# Fitting an antibody to a Pseudomonas methyltransferase-like protein

Target, a methylated-DNA-protein-cysteine methyltransferase-like protein from Pseudomonas: MPTRQPDYSPPLADGDPQARRDALYLALAQVPPGKVVTYGELAAMAGLGRAARWVGRTLGQLPDGTALPWHRVVAAGGRLSMAADSPSGVEQRARLRVEGVLSHNGRVDIRRHGWRPLEHEA

Starting antibody Fv: VH: QVQLVQSGAEVKKPGASVKVSCRASGYTFDDSVVSWVRQAPGQGLEWMGWIFLDVDFADYSQKLQGRVTMTTDTSTNTVYMELRTLQSDDTAVYYCARDVRTEPPADGGYTMAVWGQGTTVTVSS VL: DVVMTQSPLSLPVTLGQPASISCRSSQSLLTSIGKTLLNWFQQGPGQSPRRLIYKASNRASGVPDRFSGSGSGTDFTLKISRVEAEDVGVYYCMQNAKIPFTFGGGTKVEIK

Backbone model:
């Protein structure tokens, strides 16, 4: 019977810092418009293991003018962790809205908008 | 080079409206955030609001909510700020200021990197 | 709104001497990832503001290294190590941590 969990150890959980950043950026770049991922889901997709805090800190260090869709990353349960009265919180909400992802009480509907690229085995 | 060029000076009567333009000569117009800031004579700087050009979304200071509208015209790389129901204390130099979108998720951008030359608006009876 | 308080209001300086301008915010400007969202601008006579410093201590492109910014939390300082004639004008701090963005009242630097 196939398992519902990935059948691998996280390959970059304790790896080279640059390889970890590159893996994160590649994973983030794949999140399509109208979809969101949590910090923890993004870490798992990038092969980093349990690294949600590290992901959040690393996304805060993205280069100016980045095309990476950081606005599509949310906290557990769809929570928008950036305050509605913060500049990035305003930008995130505006960009999600254009993509059809509305928030309510600081949360997006992760059941509707959650992205799961490896939902089925090949 | 990135440059912001604003429309010329305006003289208005109380109760009128003014619409100030800010044209960008930049190549990546649609990834910019433009703020509007005003400066009354001999006074400091007051942020009025901002517009995210690629999503045509504007947000305004609560003090000016209901009186200000910001819009874009992507065909001419121009942002507009319209202030309605002018009073004498709206006399000021109005600046547009541009920034490129920067990092998330902790707020690090929106630093008003490039400023227009300013547009003097005088409201007098 | 975050209140920004600058001192002094007027700062007469002698060419070649150091200058120091203080800015205090009514709330911490430090983010959870350690960024401090405080900026400094210079406005020369009859000119638009020009960005000098962003994120408390980063010099904008083209700004001489005699300008430095420091501080975190609620207390911030702009220093000019050796004042030159082109440094005259009004200096403003600005916070970009909370909407609305707010400026300090300004510090006029002039050569005595």
């Amino acid at each position: 019977m196939p398992t519902r969990q990935p059948d691998y150890s996280p390959p970059l959980a304790d790896g080279d810092p640059q390889a970890r950043r590159d893996a994160l950026y590649l994973a983030l770049a794949q999140v399509p418009p109208g979809k969101v991922v949590t910090y923890g889901e993004l870490a798992a997709m990038a092969g980093l293991g349990r690294a949600a805090r590290w992901v959040g800190r690393t996304l805060g260090q993205l280069p100016d003018g980045t095309a990476l869709p950081w606005h599509r990353v949310v906290a557990a349960g769809g929570r928008l962790s950036m305050a509605a009265d913060s500049p990035s919180g305003v930008e995130q909400r505006a960009r999600l809205r254009v993509e059809g992802v509305l928030s309510h009480n600081g949360r997006v509907d992760i059941r509707r908008h959650g992205w799961r690229p490896l939902e089925h085995e090949a | 080079q990135v440059q912001l060029v604003q429309s010329g000076a305006e003289v208005k009567k109380p109760g009128a409206s003014v619409k100030v333009s800010c044209r960008a000569s930049g190549y990546t117009f649609d990834d910019s955030v433009v703020s509007w800031v005003r400066q009354a004579p001999g006074q400091g700087l007051e942020w009025m609001g901002w517009i995210f050009l690629d999503v045509d979304f504007a947000d305004y200071s609560q003090k000016l909510q209901g009186r200000v509208t910001m819009t874009t015209d992507t065909s001419t790389n121009t942002v507009y700020m319209e202030l309605r129901t002018l009073q004498s204390d709206d006399t000021a130099v109005y600046y547009c200021a541009r920034d490129v979108r920067t990092e998330p998720p902790a707020d690090g951008g929106y630093t008003m990197a490039v400023w227009g030359q300013g547009t003097t608006v005088t409201v007098s009876s | 709104d975050v209140v920004m308080t600058q001192s002094p209001l007027s700062l007469p300086v002698t060419l070649g001497q150091p200058a120091s301008i203080s800015c205090r915010s009514s709330q911490s400007l430090l983010t959870s990832i350690g960024k401090t969202l405080l900026n400094w601008f210079q406005q020369g006579p009859g000119q638009s503001p020009r960005r000098l410093i962003y994120k408390a201590s980063n010099r904008a492109s083209g700004v001489p290294d005699r300008f430095s910014g420091s501080g975190s939390g609620t207390d911030f300082t702009l220093k000019i190590s050796r004042v030159e004639a082109e440094d005259v004008g009004v200096y403003y701090c600005m916070q970009n941590a909370k909407i609305p963005f707010t400026f300090g009242g300004g510090t006029k630097v002039e050569i005595k």

Antibody residues are marked VH or VL, and unmarked residues belong to the target. Numbering is sequential along each chain. All structures and binding outcomes here come from computation, not measurement.

The site spans helices and adjoining loops. VH CDR-H2 lies along the helix bearing Val90, Glu91, Ala94, Arg95 and Val98. CDR-H3 reaches from Pro87 and Ser88 across to Gly60, Asp64 and Trp70, while VL meets Gly60, Asp85 and Pro87. Each variant is compared with the parent sequence, the best design up to that point.

## CDR-H2 and the neighboring loops

The first variant is VH W50F/A106R. VH Trp50 packs against Pro87 and Val90, and VH Ala106 grazes Ser88. The calculation favors the pair, which becomes the parent sequence. The smaller ring keeps both contacts, and the arginine reaches Asp64. VH Glu103 no longer sits close to that aspartate, so a better charge balance may contribute.

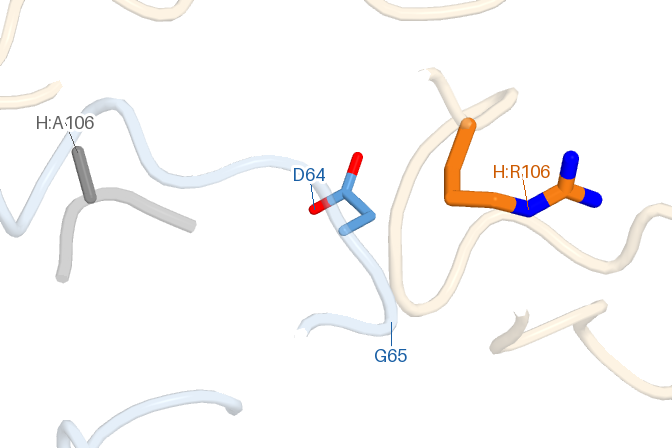
VH A106R beside Asp64 and Gly65, with the old binder laid onto the new pose, the old side chain gray, the new one orange and target residues blue. Only one of the repeated predictions is pictured each time, with dashes for its possible hydrogen bonds; a bond that most other predictions lack is treated as absent in the text.

In VH D54N with VL N96E, VH Asp54 starts in a salt bridge with Arg95, while VL Asn96 only brushes Pro87. This variant is predicted to destabilize the complex. The neutral asparagine hardly meets Arg95, and the glutamate remains peripheral. Losing the charge pair is the likeliest cause.

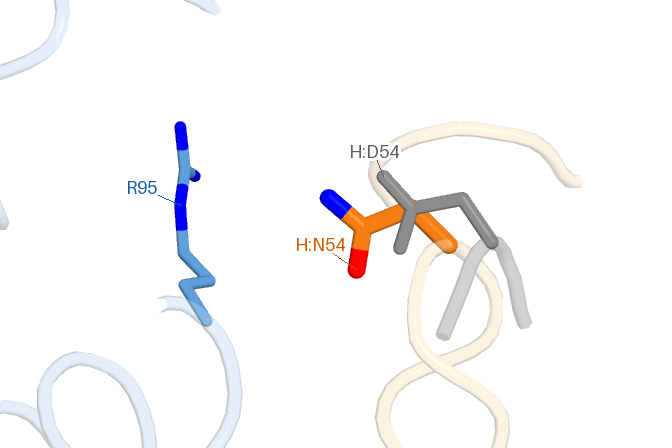
VH D54N near Arg95.

Next comes VH V55E/Y110N with VL I33H. VH Val55 rests on Val98, VH Tyr110 lies against Pro87 and hydrogen-bonds to Glu91, and VL Ile33 covers Gly60. The calculation strongly disfavors the combination and cannot place it reliably, so its contacts are unknown. Making several nonpolar contact surfaces polar at once may be too costly.

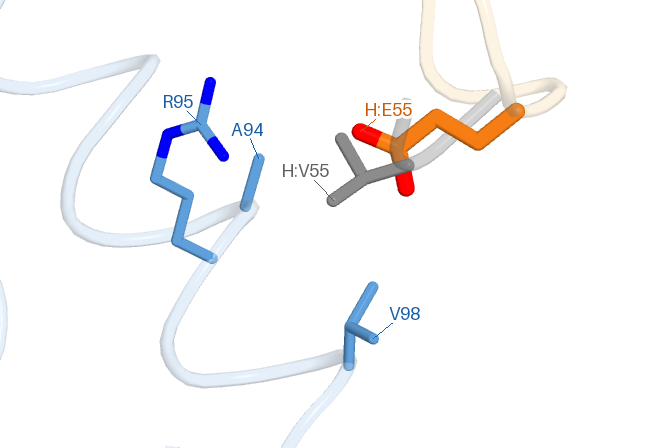
VH V55E near Ala94, Arg95 and Val98, with the variant laid onto the earlier design's pose.

## CDR-H3 and the surface around Pro87

VH E103G with VL A97F replaces a glutamate that has no stable partner and an alanine that skims Asp85, Ser86 and Pro87. The mutations are predicted to stabilize the complex, and both enter the parent sequence. Yet the glycine only grazes Trp70, the phenylalanine only grazes Ser86 and Pro87, and VH Arg106 leaves Asp64. The contacts do not explain the gain.

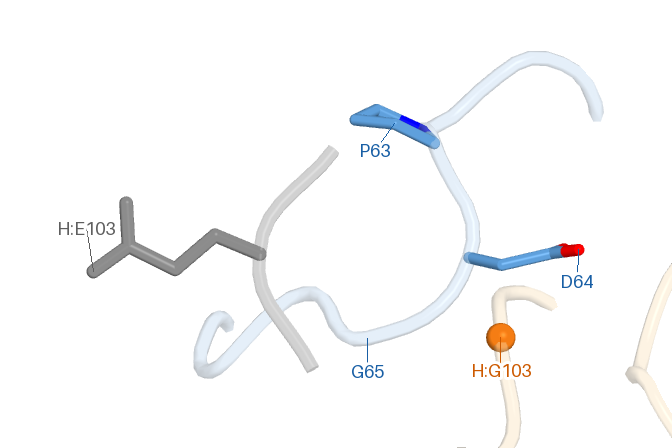
VH E103G near Pro63, Asp64 and Gly65, with the old binder laid onto the new pose.

VH R101S/Y110W changes an arginine resting on Gly65 and a tyrosine that packs on Pro87 and Ser88, with hydrogen bonds to Glu91 and the Pro87 backbone. The pair is disfavored by the calculation. Serine makes only glancing contact with Glu91 and Arg95, and tryptophan retains just the Pro87 packing. The missing tyrosine hydroxyl plausibly matters, although the arginine could too.

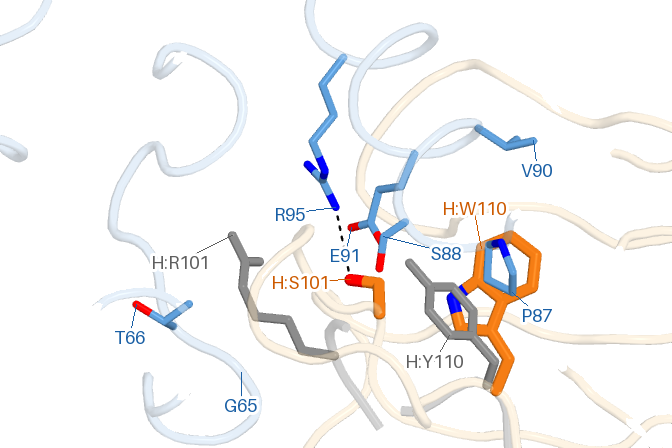
VH R101S/Y110W near Gly65, Pro87, Ser88, Glu91 and Arg95.

The next variant joins VH F52Y to VL F97M/F101M. VH Phe52 sits against Val90 and Glu91, VL Phe97 is at the margin, and VL Phe101 contacts Pro87. Destabilization is predicted. The tyrosine gains a hydrogen bond to the Pro87 backbone but gives up Val90, while VL Met101 still meets Pro87. A flexible methionine may cover proline less well than a flat ring does, and a new hydrogen bond need not compensate.

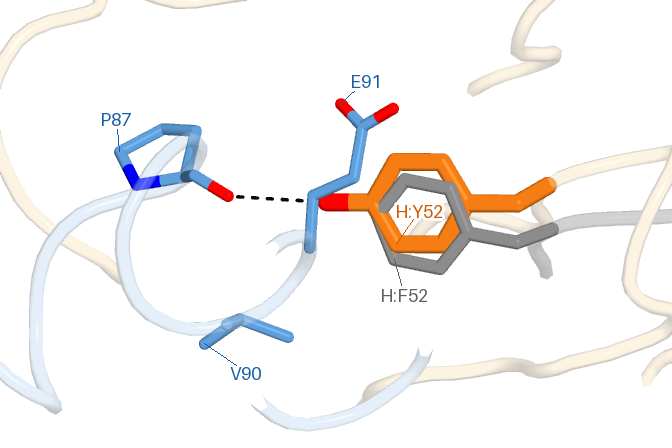
VH F52Y near Pro87, Val90 and Glu91.

VH F52I/P105G alters the same phenylalanine, along with a proline that contacts Met82. Predicted stability is essentially unchanged, so the parent sequence stays. Isoleucine keeps Glu91, glycine lies loosely by Leu59 and Gly60, and VH Val100 and VH Arg101 pick up Asp64 and Glu91, respectively. Rearrangement of the loop may offset the lost packing.

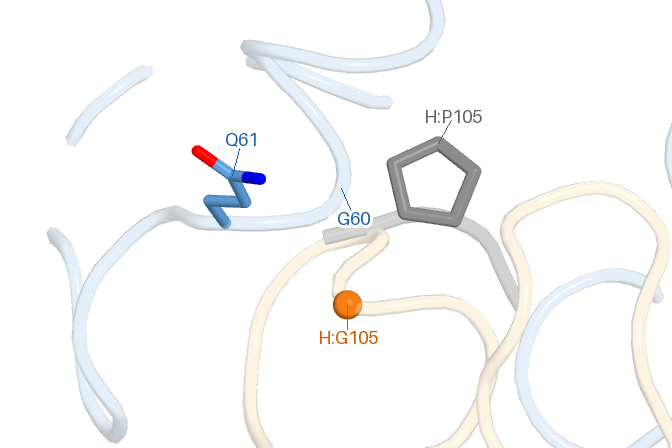
VH P105G near Gly60 and Gln61, with the old binder laid onto the new pose.

In VH P104R/R106K, the outgoing proline packs on Gly60 and Leu62, and the outgoing arginine has no lasting contact. The calculation shows no clear preference, and neither mutation is kept. VH Arg104 stretches along Gln61, Leu62 and Pro63 and adds hydrogen bonds, while VH Lys106 meets Met82. Immobilizing long, charged side chains may cost as much as these contacts return.

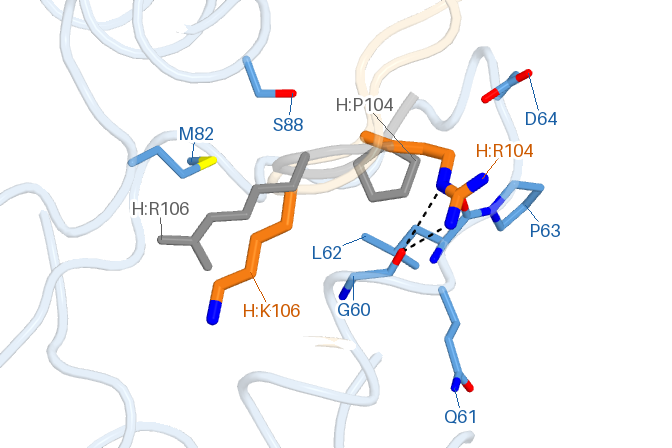
VH P104R/R106K near Gly60, Gln61, Leu62, Pro63, Met82 and Ser88.

VH V55A/R101N/P104G shortens residues that touch Val98, Gly65 and the Gly60–Leu62 stretch, respectively. It is predicted to destabilize the complex. Each replacement makes only faint contact with the target. Packing lost across the site is a likely reason, and glycine may also loosen CDR-H3.

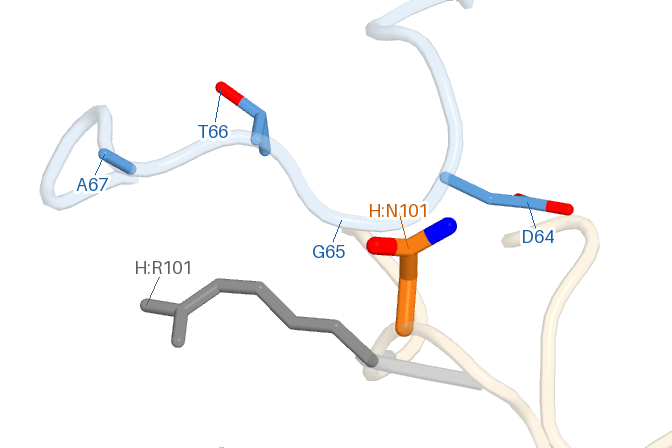
VH R101N near Asp64, Gly65, Thr66 and Ala67.

With VH F52H/Y110H, histidine replaces both the phenylalanine against Val90 and Glu91 and the tyrosine bridging Pro87, Ser88 and Glu91. The calculation disfavors this pair. VH His52 retains Glu91 and VH His110 retains Pro87, but the tyrosine's hydrogen bonds disappear. As with tryptophan, a ring at VH 110 seems insufficient without the hydroxyl.

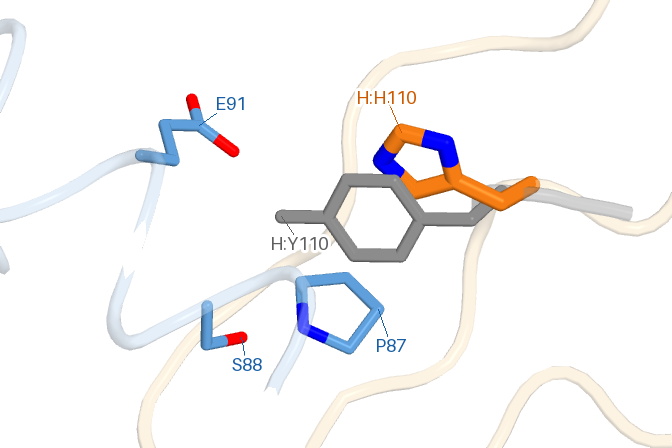
VH Y110H near Pro87, Ser88 and Glu91.

## Where CDR-L3 and the VH loops meet the target

VH G103F/D107S is combined with VL I99K. VH Gly103 grazes Trp70, VH Asp107 grazes Gly60 and Asp64, and VL Ile99 packs on Val90 while forming a backbone hydrogen bond with Asp85. A less stable complex is predicted. The phenylalanine reaches Asp64, the serine stays marginal, and the lysine keeps the isoleucine's contacts while also packing on Asp85. VH Tyr110 slips off Ser88, but the contacts offer no clear explanation.

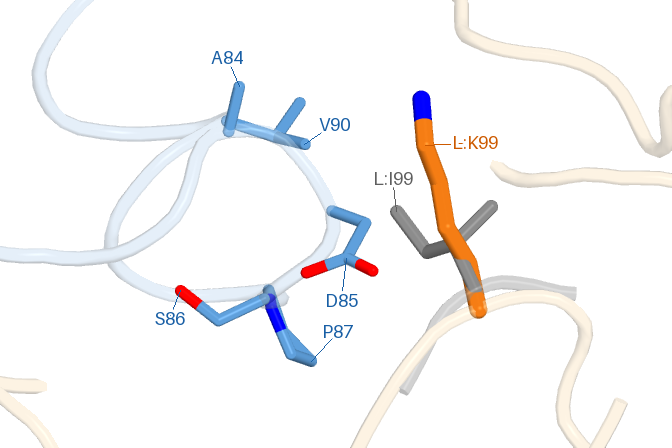
VL I99K near Asp85, Ser86, Pro87 and Val90.

VH P105L with VL I99N changes the proline on Met82 and, again, the isoleucine on Val90. The variant is disfavored by the calculation. Leucine finds no firm seat, and asparagine preserves the backbone bond but loses Val90. Together with the lysine result, this suggests that VL 99 prefers a hydrophobic side chain, though neither mutation is tested alone.

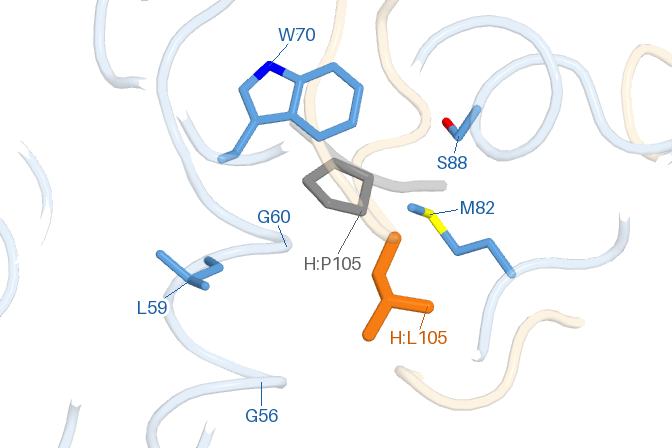
VH P105L near Gly56, Gly60, Met82 and Ser88.

VH F50L/R101Q replaces the ring against Pro87 and Val90 and the arginine against Gly65. These mutations are predicted to destabilize the complex. Leucine holds no consistent contact, and glutamine merely brushes Glu91 and Arg95. VH 50 may need an aromatic ring to reach the target, although all the variants that shorten VH Arg101 also fare worse.

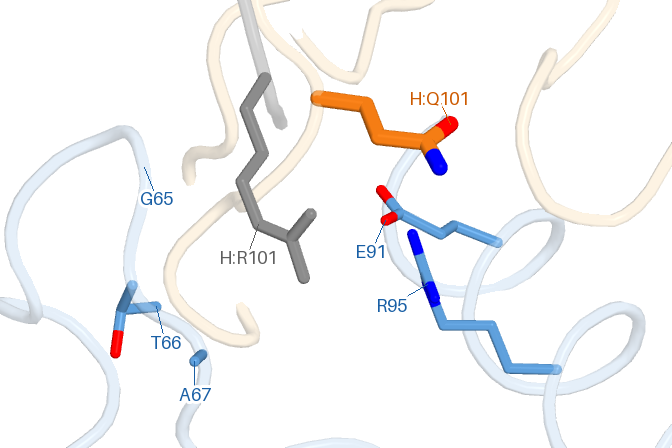
VH R101Q near Gly65, Thr66, Glu91 and Arg95.

## The Val98 helix and the Gly60 edge

In VH D31T/V55I/P104V, the aspartate has no regular partner, the valine touches Val98, and the proline lies on Gly60 and Leu62. The calculation favors this variant, making it the parent sequence. The threonine likewise has no stable contact, and VH Val104 keeps Leu62, while VH Ile55 spreads across Ala94, Arg95 and Val98. Fuller coverage of this helix is a plausible source of the gain, though the mutations are not separated.

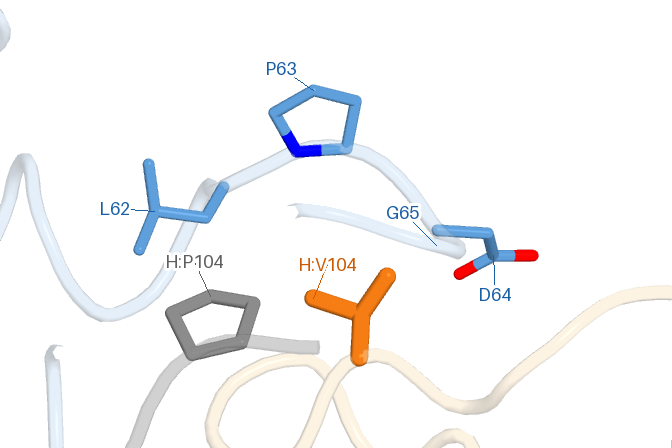
VH P104V near Leu62, Pro63, Asp64 and Gly65, with the old binder laid onto the new pose.

VH I55P/D59G changes that isoleucine and an aspartate that packs on Val90. The predicted destabilization is large. Proline loses Ala94, glycine loses Val90, and VH Asp54 trades its salt bridge with Arg95 for a backbone hydrogen bond. Proline's constrained backbone may distort CDR-H2 and disturb its neighbors.

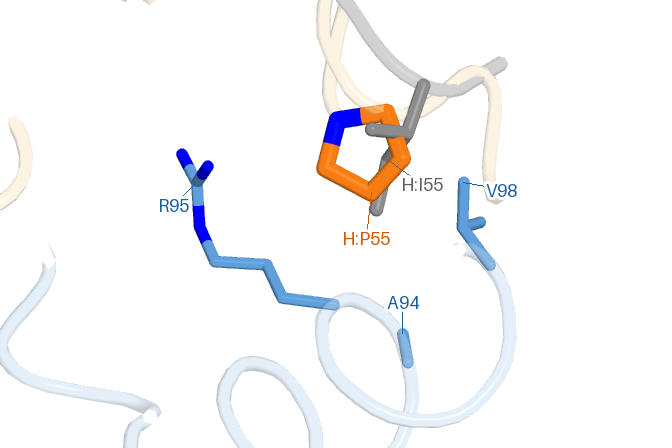
VH I55P near Ala94, Arg95 and Val98.

VH F52L with VL I33N replaces a phenylalanine now touching Glu91 and an isoleucine on Arg57 and Gly60. The calculation is roughly indifferent, and the parent sequence is retained. Leucine keeps Glu91, while asparagine barely reaches the target. VH Phe50 loses its packing as VH Phe57 gains Val90, so contacts may simply be redistributed.

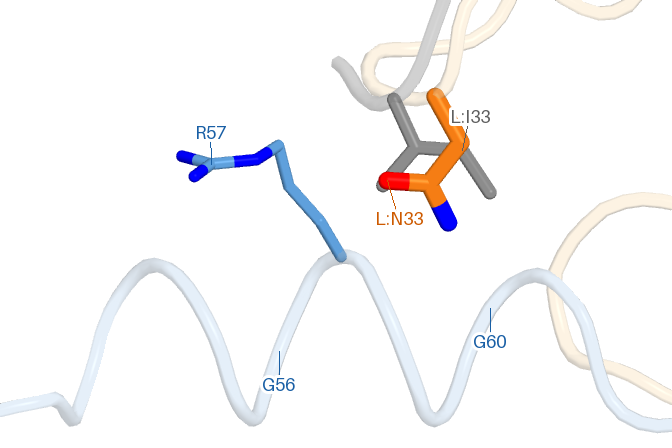
VL I33N near Gly56, Arg57 and Gly60.

## What the target wants from a binder

The best design carries VH D31T/W50F/V55I/E103G/P104V/A106R and VL A97F. The calculation strongly favors it over the start, and its modelled interface is confident.

Final sequence: VH: QVQLVQSGAEVKKPGASVKVSCRASGYTFDTSVVSWVRQAPGQGLEWMGFIFLDIDFADYSQKLQGRVTMTTDTSTNTVYMELRTLQSDDTAVYYCARDVRTGVPRDGGYTMAVWGQGTTVTVSS VL: DVVMTQSPLSLPVTLGQPASISCRSSQSLLTSIGKTLLNWFQQGPGQSPRRLIYKASNRASGVPDRFSGSGSGTDFTLKISRVEAEDVGVYYCMQNFKIPFTFGGGTKVEIK

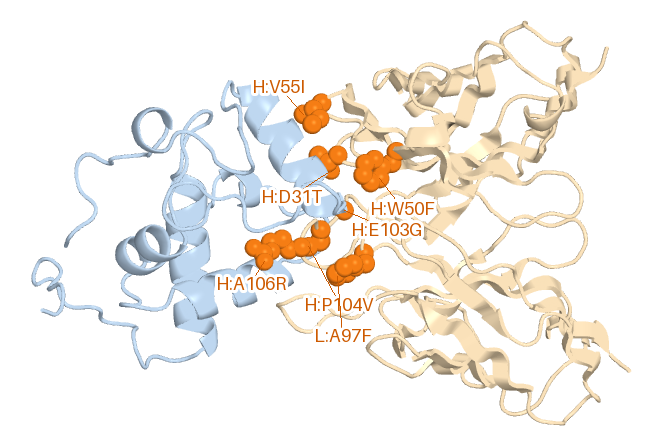
The final complex, with the target pale blue, the binder pale orange and side chains that differ from the start as orange spheres.

Because mutations come in groups, preferences at single positions are inferences. The predictions favor nonpolar coverage of Pro87 and Val90, supplied by an aromatic VH Phe50, by VL Ile99 and, on Pro87, by VL Phe101. They also favor a branched hydrophobic residue, VH Ile55, across Ala94, Arg95 and Val98.

The polar anchors to preserve are VH Asp54 with Arg95 and VH Tyr110 with Glu91. VL Lys98 also pairs with Asp85, but is never varied. In CDR-H3, the favored design has glycine at VH 103, valine at VH 104 against Leu62, and arginine at VH 106, which ends up on Met82. VH Arg101 is worth keeping too, despite lacking a firm final contact.

VH 52 appears to tolerate isoleucine or leucine, and VL 33 asparagine. The predictions argue against more polar rings at VH 52, shortening VH Arg101, replacing VH Tyr110, polar residues at VL 99, and alanine, glutamate or proline at VH 55.